Mutating a minibinder against an Actinomycetes antitoxin

Target, an antitoxin from Actinomycetes: MSETVPITEARARFGSLVRRASHARERITITDHGQAAAVLINPQELADLEDALALAQYRARQAEQKTAGVPHDEVRSRLGLDPV

Starting binder: HNIKVEDNPGVIRLYLDKELGLGVINVPKPPEDDSEAARERRRRIVDTLLEMLEEFMEELEKEAQ

A model of the two together, with the target as the first chain:
Amino acid sequence: MSETVPITEARARFGSLVRRASHARERITITDHGQAAAVLINPQELADLEDALALAQYRARQAEQKTAGVPHDEVRSRLGLDPV
Amino acid sequence: HNIKVEDNPGVIRLYLDKELGLGVINVPKPPEDDSEAARERRRRIVDTLLEMLEEFMEELEKEAQ
């Protein structure tokens, strides 16, 4: 569940918005001149997102290591991948 | 009570007392909009948010007394 609040209104209501994000796990999107600028989020929900990010980063490093076996030009030459 | 700021790739995070876990504010840093104007706008937003967090922390301390 999420709500969008302009930053000037968020300042006036900030205490209530924090309590809602904390207890009800609501994400509060704060806008600046009609553009999304920040998100107030429950710390436990953020921890779940961080776990997902860490997994994505681990998988990205695996992909890099998979291709890291050809880091030198002489290795590529030995494999004959370049046209002669 | 302390407000902690983390400046990470892609996002700035403002923690409202990390030890108590009261809340977190994420300020995205989209890579496609990394102009000087975008950085200035983001800095102004972060400054405003820090003021709001400090005001809230002061209110909490008054309620605890």

All structures and binding outcomes here are computed predictions, and none comes from an assay.

Trial 1. Weaker or stronger: the binder with isoleucine in place of Val11? Prediction: Neither. Neither side chain keeps a contact with the target from this strand 2 position, so the extra carbon probably has little to act on. The starting design remains the running best.

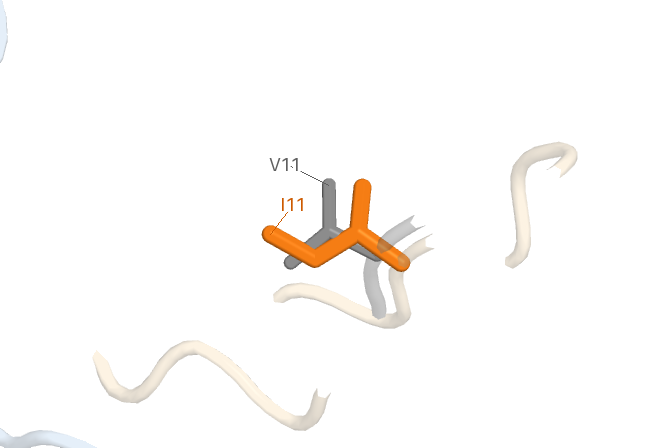
Isoleucine in place of Val11, with the old side chain gray and the new one orange; target residues, blue in close-ups, are too distant to appear. Dashes in these pictures mark polar contacts in a single prediction; some don't hold up in repeat predictions, and the text doesn't count them.

Trial 2. Does the variant with histidine in place of Arg41, arginine in place of Ile45 and glutamate in place of Leu60 retain, exceed or fall short of the running best's binding? Prediction: It falls far short. Before these helix mutations, Arg41 forms a salt bridge with target Asp32, Ile45 rests against target Asp32 and Ala37, and Leu60 grazes target Arg19. The variant cannot be placed reliably on the target, so its contacts offer no explanation.

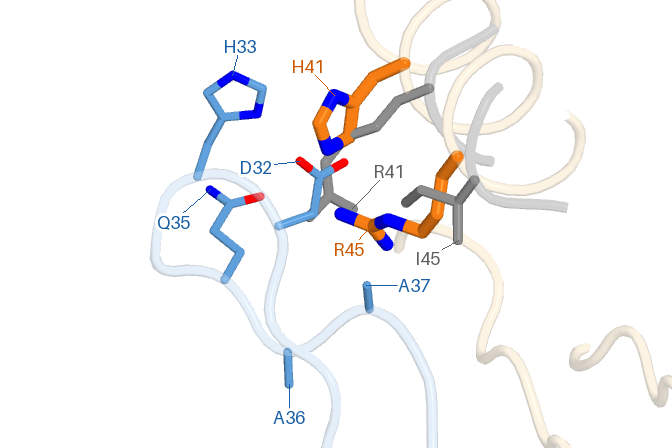
Arginine in place of Ile45 and histidine in place of Arg41, with target Asp32, Gln35 and Ala37.

Trial 3. Does the variant with phenylalanine in place of Arg13 bind more tightly than the running best? Prediction: No; binding is weaker. The ring preserves this strand 2 position's packing against target Leu46 but cannot replace the salt bridge to target Glu50. Packing elsewhere also suffers on balance, including binder Ile25 against target Phe14. The charge pair appears useful.

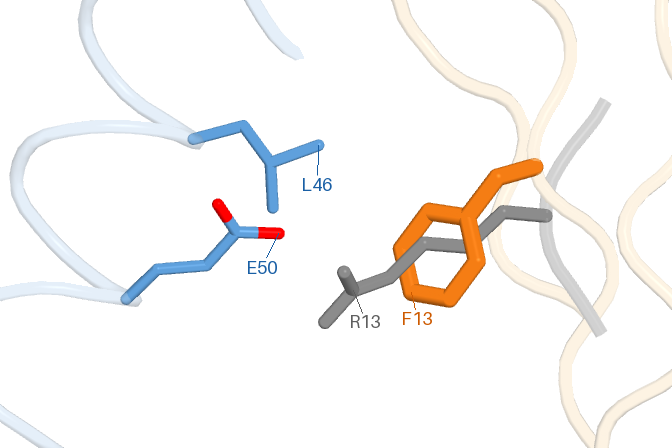
Phenylalanine in place of Arg13, with target Leu46 and Glu50.

Trial 4. Weaker or stronger: the binder with valine in place of Gly21 and tryptophan in place of Val24? Prediction: Weaker. In strand 3, Val24 makes a backbone hydrogen bond with target Ile41 and nestles against target Pro43 and Leu46. Tryptophan lies against target Ala38 instead, and the hydrogen bond passes to binder Gly23, suggesting that the bulky ring displaces the strand. Position 21 only brushes target Pro43 either way.

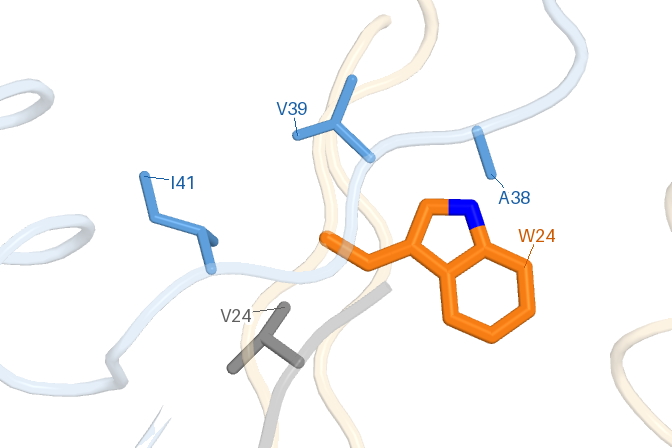
Tryptophan in place of Val24, with target Ala38, Val39 and Ile41 and the old binder overlaid on the new pose.

Trial 5. With glutamate in place of Arg41 and lysine in place of Leu60, does binding match, exceed or fall short of the running best's? Prediction: It falls far short. The salt bridge to target Asp32 gives way to two neighbouring negative charges, while position 60 loses its faint contact with target Arg19. Repulsion is the likely cause, though neither mutation is tested alone.

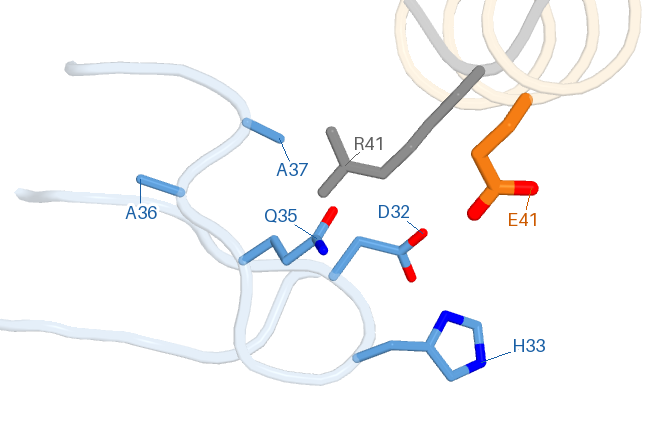
Glutamate in place of Arg41, with target Asp32, His33 and Gln35.

Trial 6. Is binding tighter with glycine in place of Ile12, leucine in place of Ile45 and aspartate in place of Glu55? Prediction: No; it is far weaker. Originally, Ile45 meets target Asp32 and Ala37, Glu55 pairs with target Arg11, and Ile12 has no lasting target contact. No trustworthy arrangement emerges for the variant. Glycine might destabilize strand 2, leucine fit differently or aspartate reach too short, but these remain guesses.

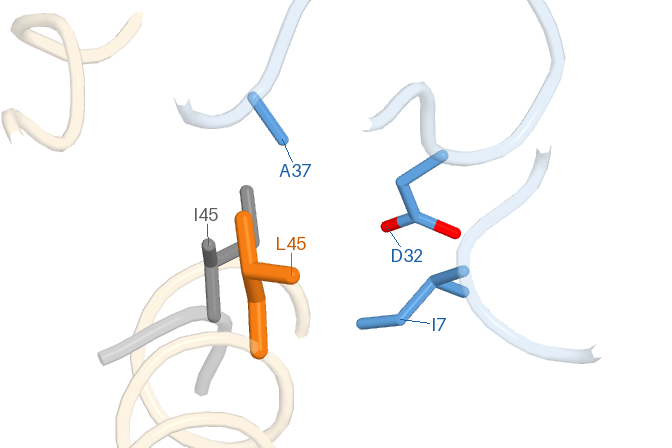
Leucine in place of Ile45, with target Ile7, Asp32 and Ala37.

Trial 7. Weaker or stronger: the binder with alanine in place of Gly23 and leucine in place of Asn26? Prediction: Stronger. Leu26 keeps strand 3's backbone hydrogen bond to target Val39 and adds packing against target Ile41 and Leu46, although binder Arg13 leaves Leu46. Ala23 makes only glancing contacts, and binder Leu22 gains a backbone hydrogen bond to target Ser22. Leucine plausibly suits this nonpolar patch better than asparagine, but the mutations share the credit. Both are carried forward.

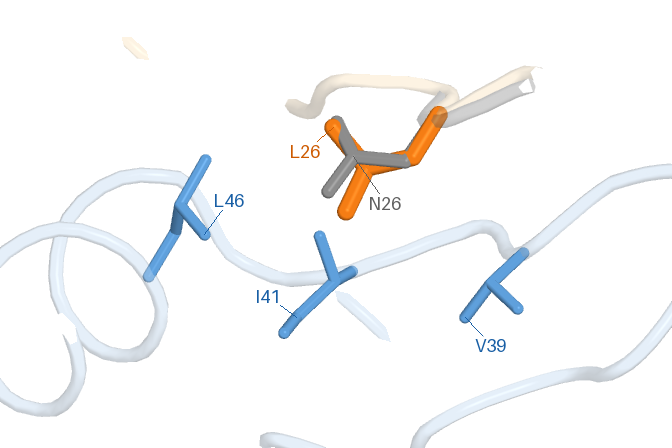
Leucine in place of Asn26, with target Val39, Ile41 and Leu46.

Trial 8. Does the variant with asparagine in place of Leu22 and aspartate in place of Thr48 retain, exceed or fall short of the running best's binding? Prediction: It retains it. Binder position 22 trades its hydrogen bond to target Ser22 for packing against target Pro43, while position 48 in the helix loosens its contact with target Ile7. These changes may be minor or may cancel. Neither mutation is kept.

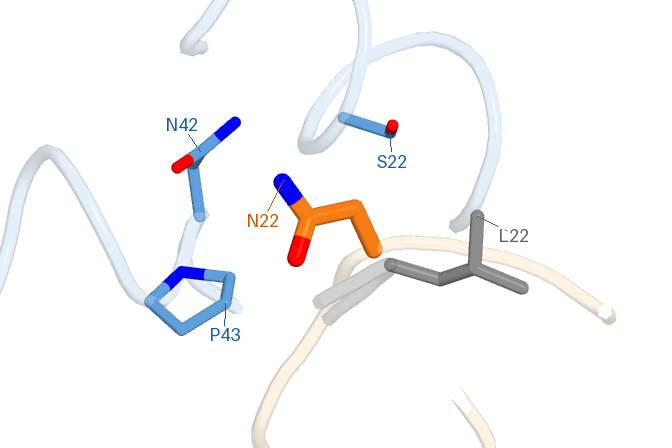
Asparagine in place of Leu22, with target Ser22, Asn42 and Pro43.

Trial 9. Is binding tighter with tryptophan in place of Gly21, methionine in place of Val27 and histidine in place of Arg41? Prediction: No; it is weaker. From formerly marginal positions, Trp21 engages target Val18 and Ser22, and Met27 engages target Ala36 and Ala37. However, His41 offers target Asp32 a hydrogen bond instead of a salt bridge, and target Ile41 switches backbone partners from binder Val24 to Ala23. These disruptions may outweigh the added packing.

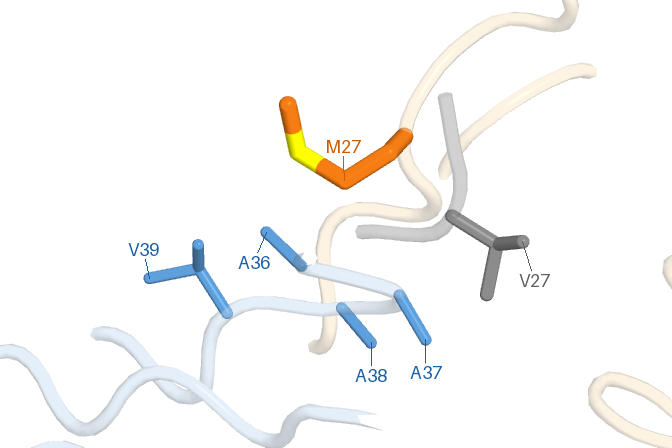
Methionine in place of Val27, with target Ala36, Ala37, Ala38 and Val39.

Trial 10. Weaker or stronger: the binder with serine in place of Leu22 and tyrosine in place of Phe56? Prediction: Neither. Tyrosine covers target Phe14, Gly15 and Val18 as phenylalanine does. Binder position 22 exchanges its bond to target Ser22 for contact with target Pro43, and binder Arg44 loses a salt bridge to target Asp32, at no apparent net cost. The running best stands.

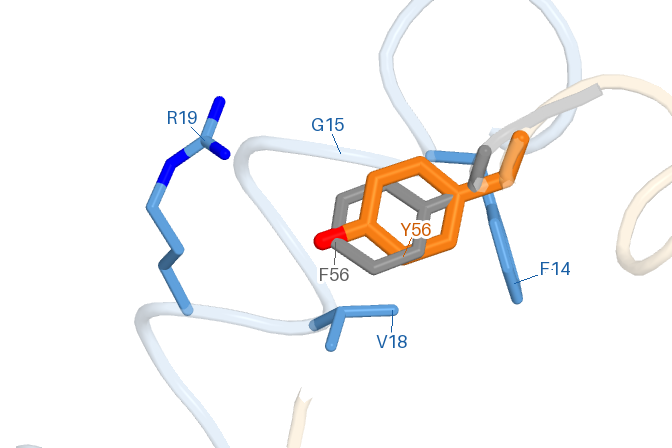
Tyrosine in place of Phe56, with target Phe14, Gly15, Val18 and Arg19.

Trial 11. With glycine in place of Leu20, asparagine in place of Leu22 and asparagine in place of Asp47, does binding match, exceed or fall short of the running best's? Prediction: It exceeds it. Loop position 20, previously unengaged, gains a backbone hydrogen bond to target His23. Asn22 keeps the bond to target Ser22 while adding contact with target Pro43, and position 47 stays off the interface. Glycine's flexibility may help the loop settle, though its effect is not isolated. All three mutations join the running best.

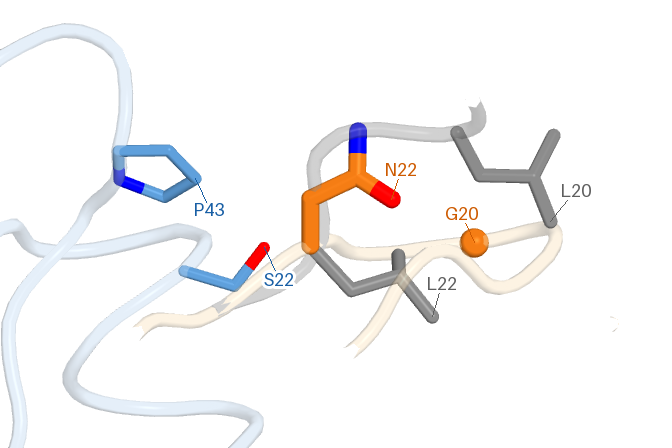
Asparagine in place of Leu22 and glycine in place of Leu20, with target Ser22 and Pro43.

Trial 12. Does the variant with alanine in place of Gly21 and tyrosine in place of Pro28 bind more tightly than the running best? Prediction: No, binding is essentially unchanged. Position 21 still only skims the target. Tyr28 turns a light touch into a backbone hydrogen bond with target Ala37, yet extending the strand pairing brings no evident benefit. Neither mutation is kept.

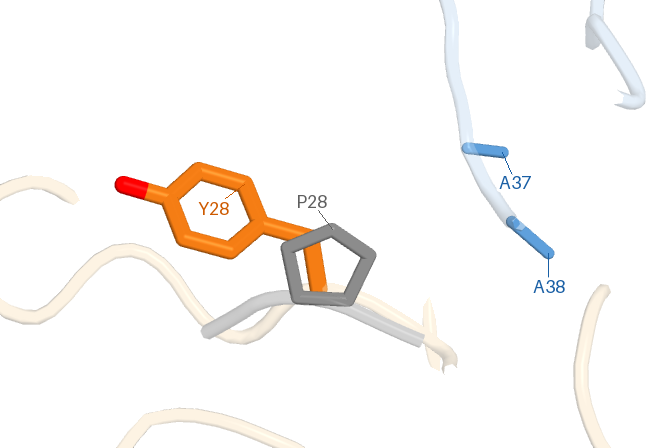
Tyrosine in place of Pro28, with target Ala37 and Ala38.

Trial 13. Weaker or stronger: the binder with aspartate in place of Glu51? Prediction: Neither. The shorter acid loses this helix position's salt bridge to target Arg11. Binder Glu55 pairs with the same arginine, which may make the loss tolerable. Glu51 stays.

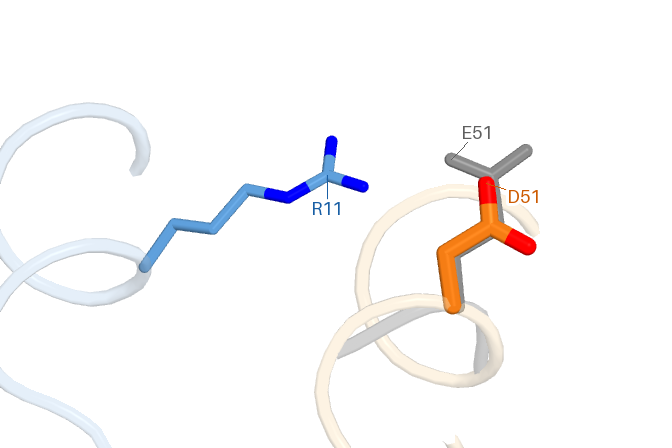
Aspartate in place of Glu51, with target Arg11.

Trial 14. Does the variant with only tyrosine in place of Phe56 retain, exceed or fall short of the running best's binding? Prediction: It retains it. Either ring lies against Phe14, Gly15 and Val18 on the target's helix. As in trial 10, the aromatic surface seems to do the work, with the hydroxyl adding little. Phe56 stays.

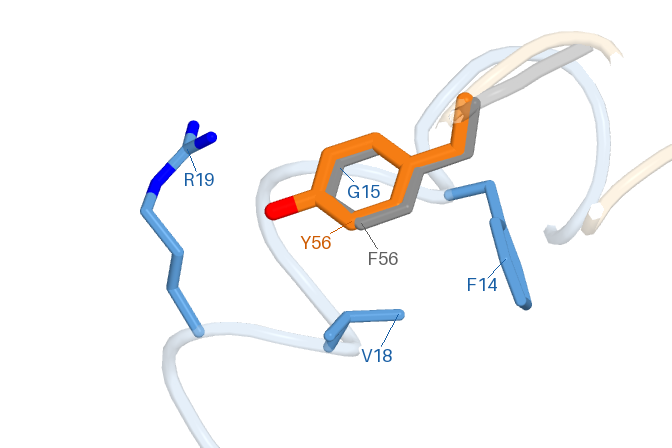
Tyrosine in place of Phe56, beside target Phe14, Gly15, Val18 and Arg19.

Trial 15. Is binding tighter with lysine in place of Ile45? Prediction: No; it is far weaker. Lysine still lies against target Asp32 and Ala37, but binder Arg41 loses its salt bridge to that aspartate. Although a positive charge near an acid looks attractive, isoleucine's branched, nonpolar shape may be what fits this spot and supports the neighbouring charge pair.

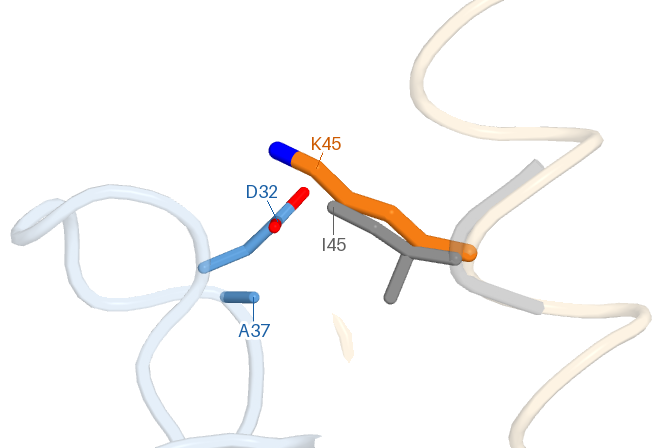
Lysine in place of Ile45, with target Asp32 and Ala37.

Trial 16. Weaker or stronger: the binder with arginine in place of Asn22 and serine in place of Ile25? Prediction: Much weaker. Ile25's packing against target Phe14 and Leu40 disappears, and Arg22 only grazes target Ser22 and His23. The binder shifts, with Ser25 taking over the backbone bond to target Ile41, while the bonds to target Val39 and His23 break. Losing a hydrophobic anchor probably lets the strand slip, though arginine may contribute.

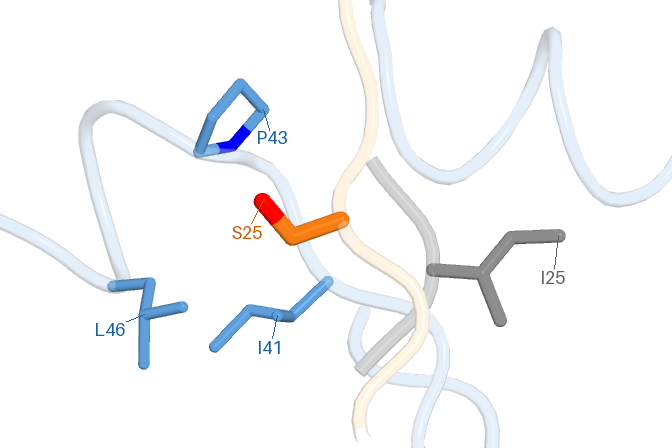
Serine in place of Ile25, with target Ile41, Pro43 and Leu46 and the old binder overlaid on the new pose.

Trial 17. With isoleucine in place of Val24 and tyrosine in place of Arg41, does binding match, exceed or fall short of the running best's? Prediction: It falls short. Ile24 preserves valine's contacts and adds target Leu46. Tyr41 touches and hydrogen-bonds to target Asp32 but forms no salt bridge. The missing charge is the likelier cause, consistent with the other Arg41 replacements, though none is tested alone.

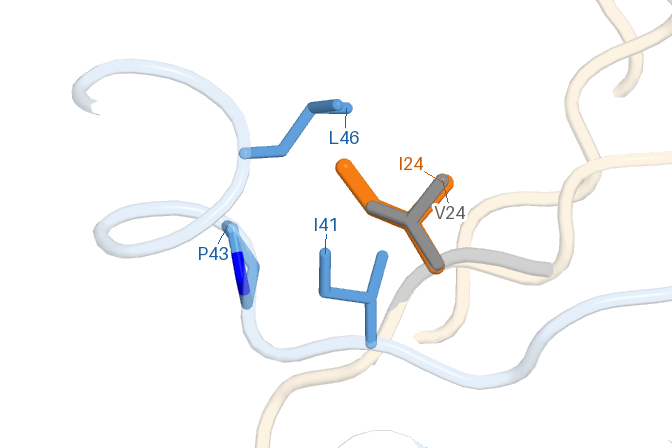
Isoleucine in place of Val24, with target Ile41, Pro43 and Leu46.

Trial 18. Does the variant with serine in place of His1 bind more tightly than the running best? Prediction: Yes, it binds more tightly. Neither residue at the binder's N-terminus holds a contact with the target, so the contacts do not explain the gain. The mutation is kept.

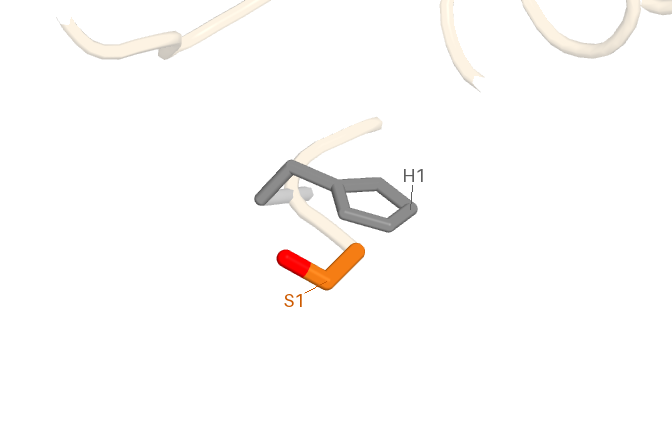
Serine in place of His1, with no target residue near enough to draw.

The overall best design carries Ser1, Gly20, Asn22, Ala23, Leu26 and Asn47. It is predicted to bind far better than the start, and its interface is modelled with confidence.

Final binder: SNIKVEDNPGVIRLYLDKEGGNAVILVPKPPEDDSEAARERRRRIVNTLLEMLEEFMEELEKEAQ

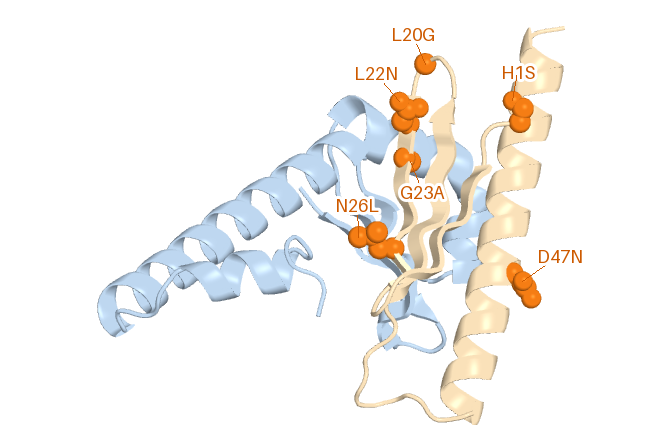
The final complex, with the target pale blue, the binder pale orange and side chains that differ from the start as orange spheres.

For this target, the predictions favor a binder strand whose positions 24 and 26 pair with the backbone of target Ile41 and Val39. Its side chains are best nonpolar and moderate in size: Val24 against target Pro43, Ile25 against Phe14 and Leu40, and Leu26 against Ile41 and Leu46. Binder Gly20 and Asn22 add backbone hydrogen bonds to target His23 and Ser22.

On the binder's helix, they favor isoleucine at 45, hydrophobic Met52 and Leu53 against target Phe14, and an aromatic ring at 56. Complementary charges surround this core: binder Arg13 for target Glu50, acids at 51 and 55 for target Arg11, and arginines at 41 and 44 near target Asp32, with Arg44 holding that bridge in the final model. They disfavor lysine at 45 and phenylalanine at 13 and, on the evidence of combined mutations, a bulky ring at 24, a small polar residue at 25 and replacing Arg41, particularly with an acid.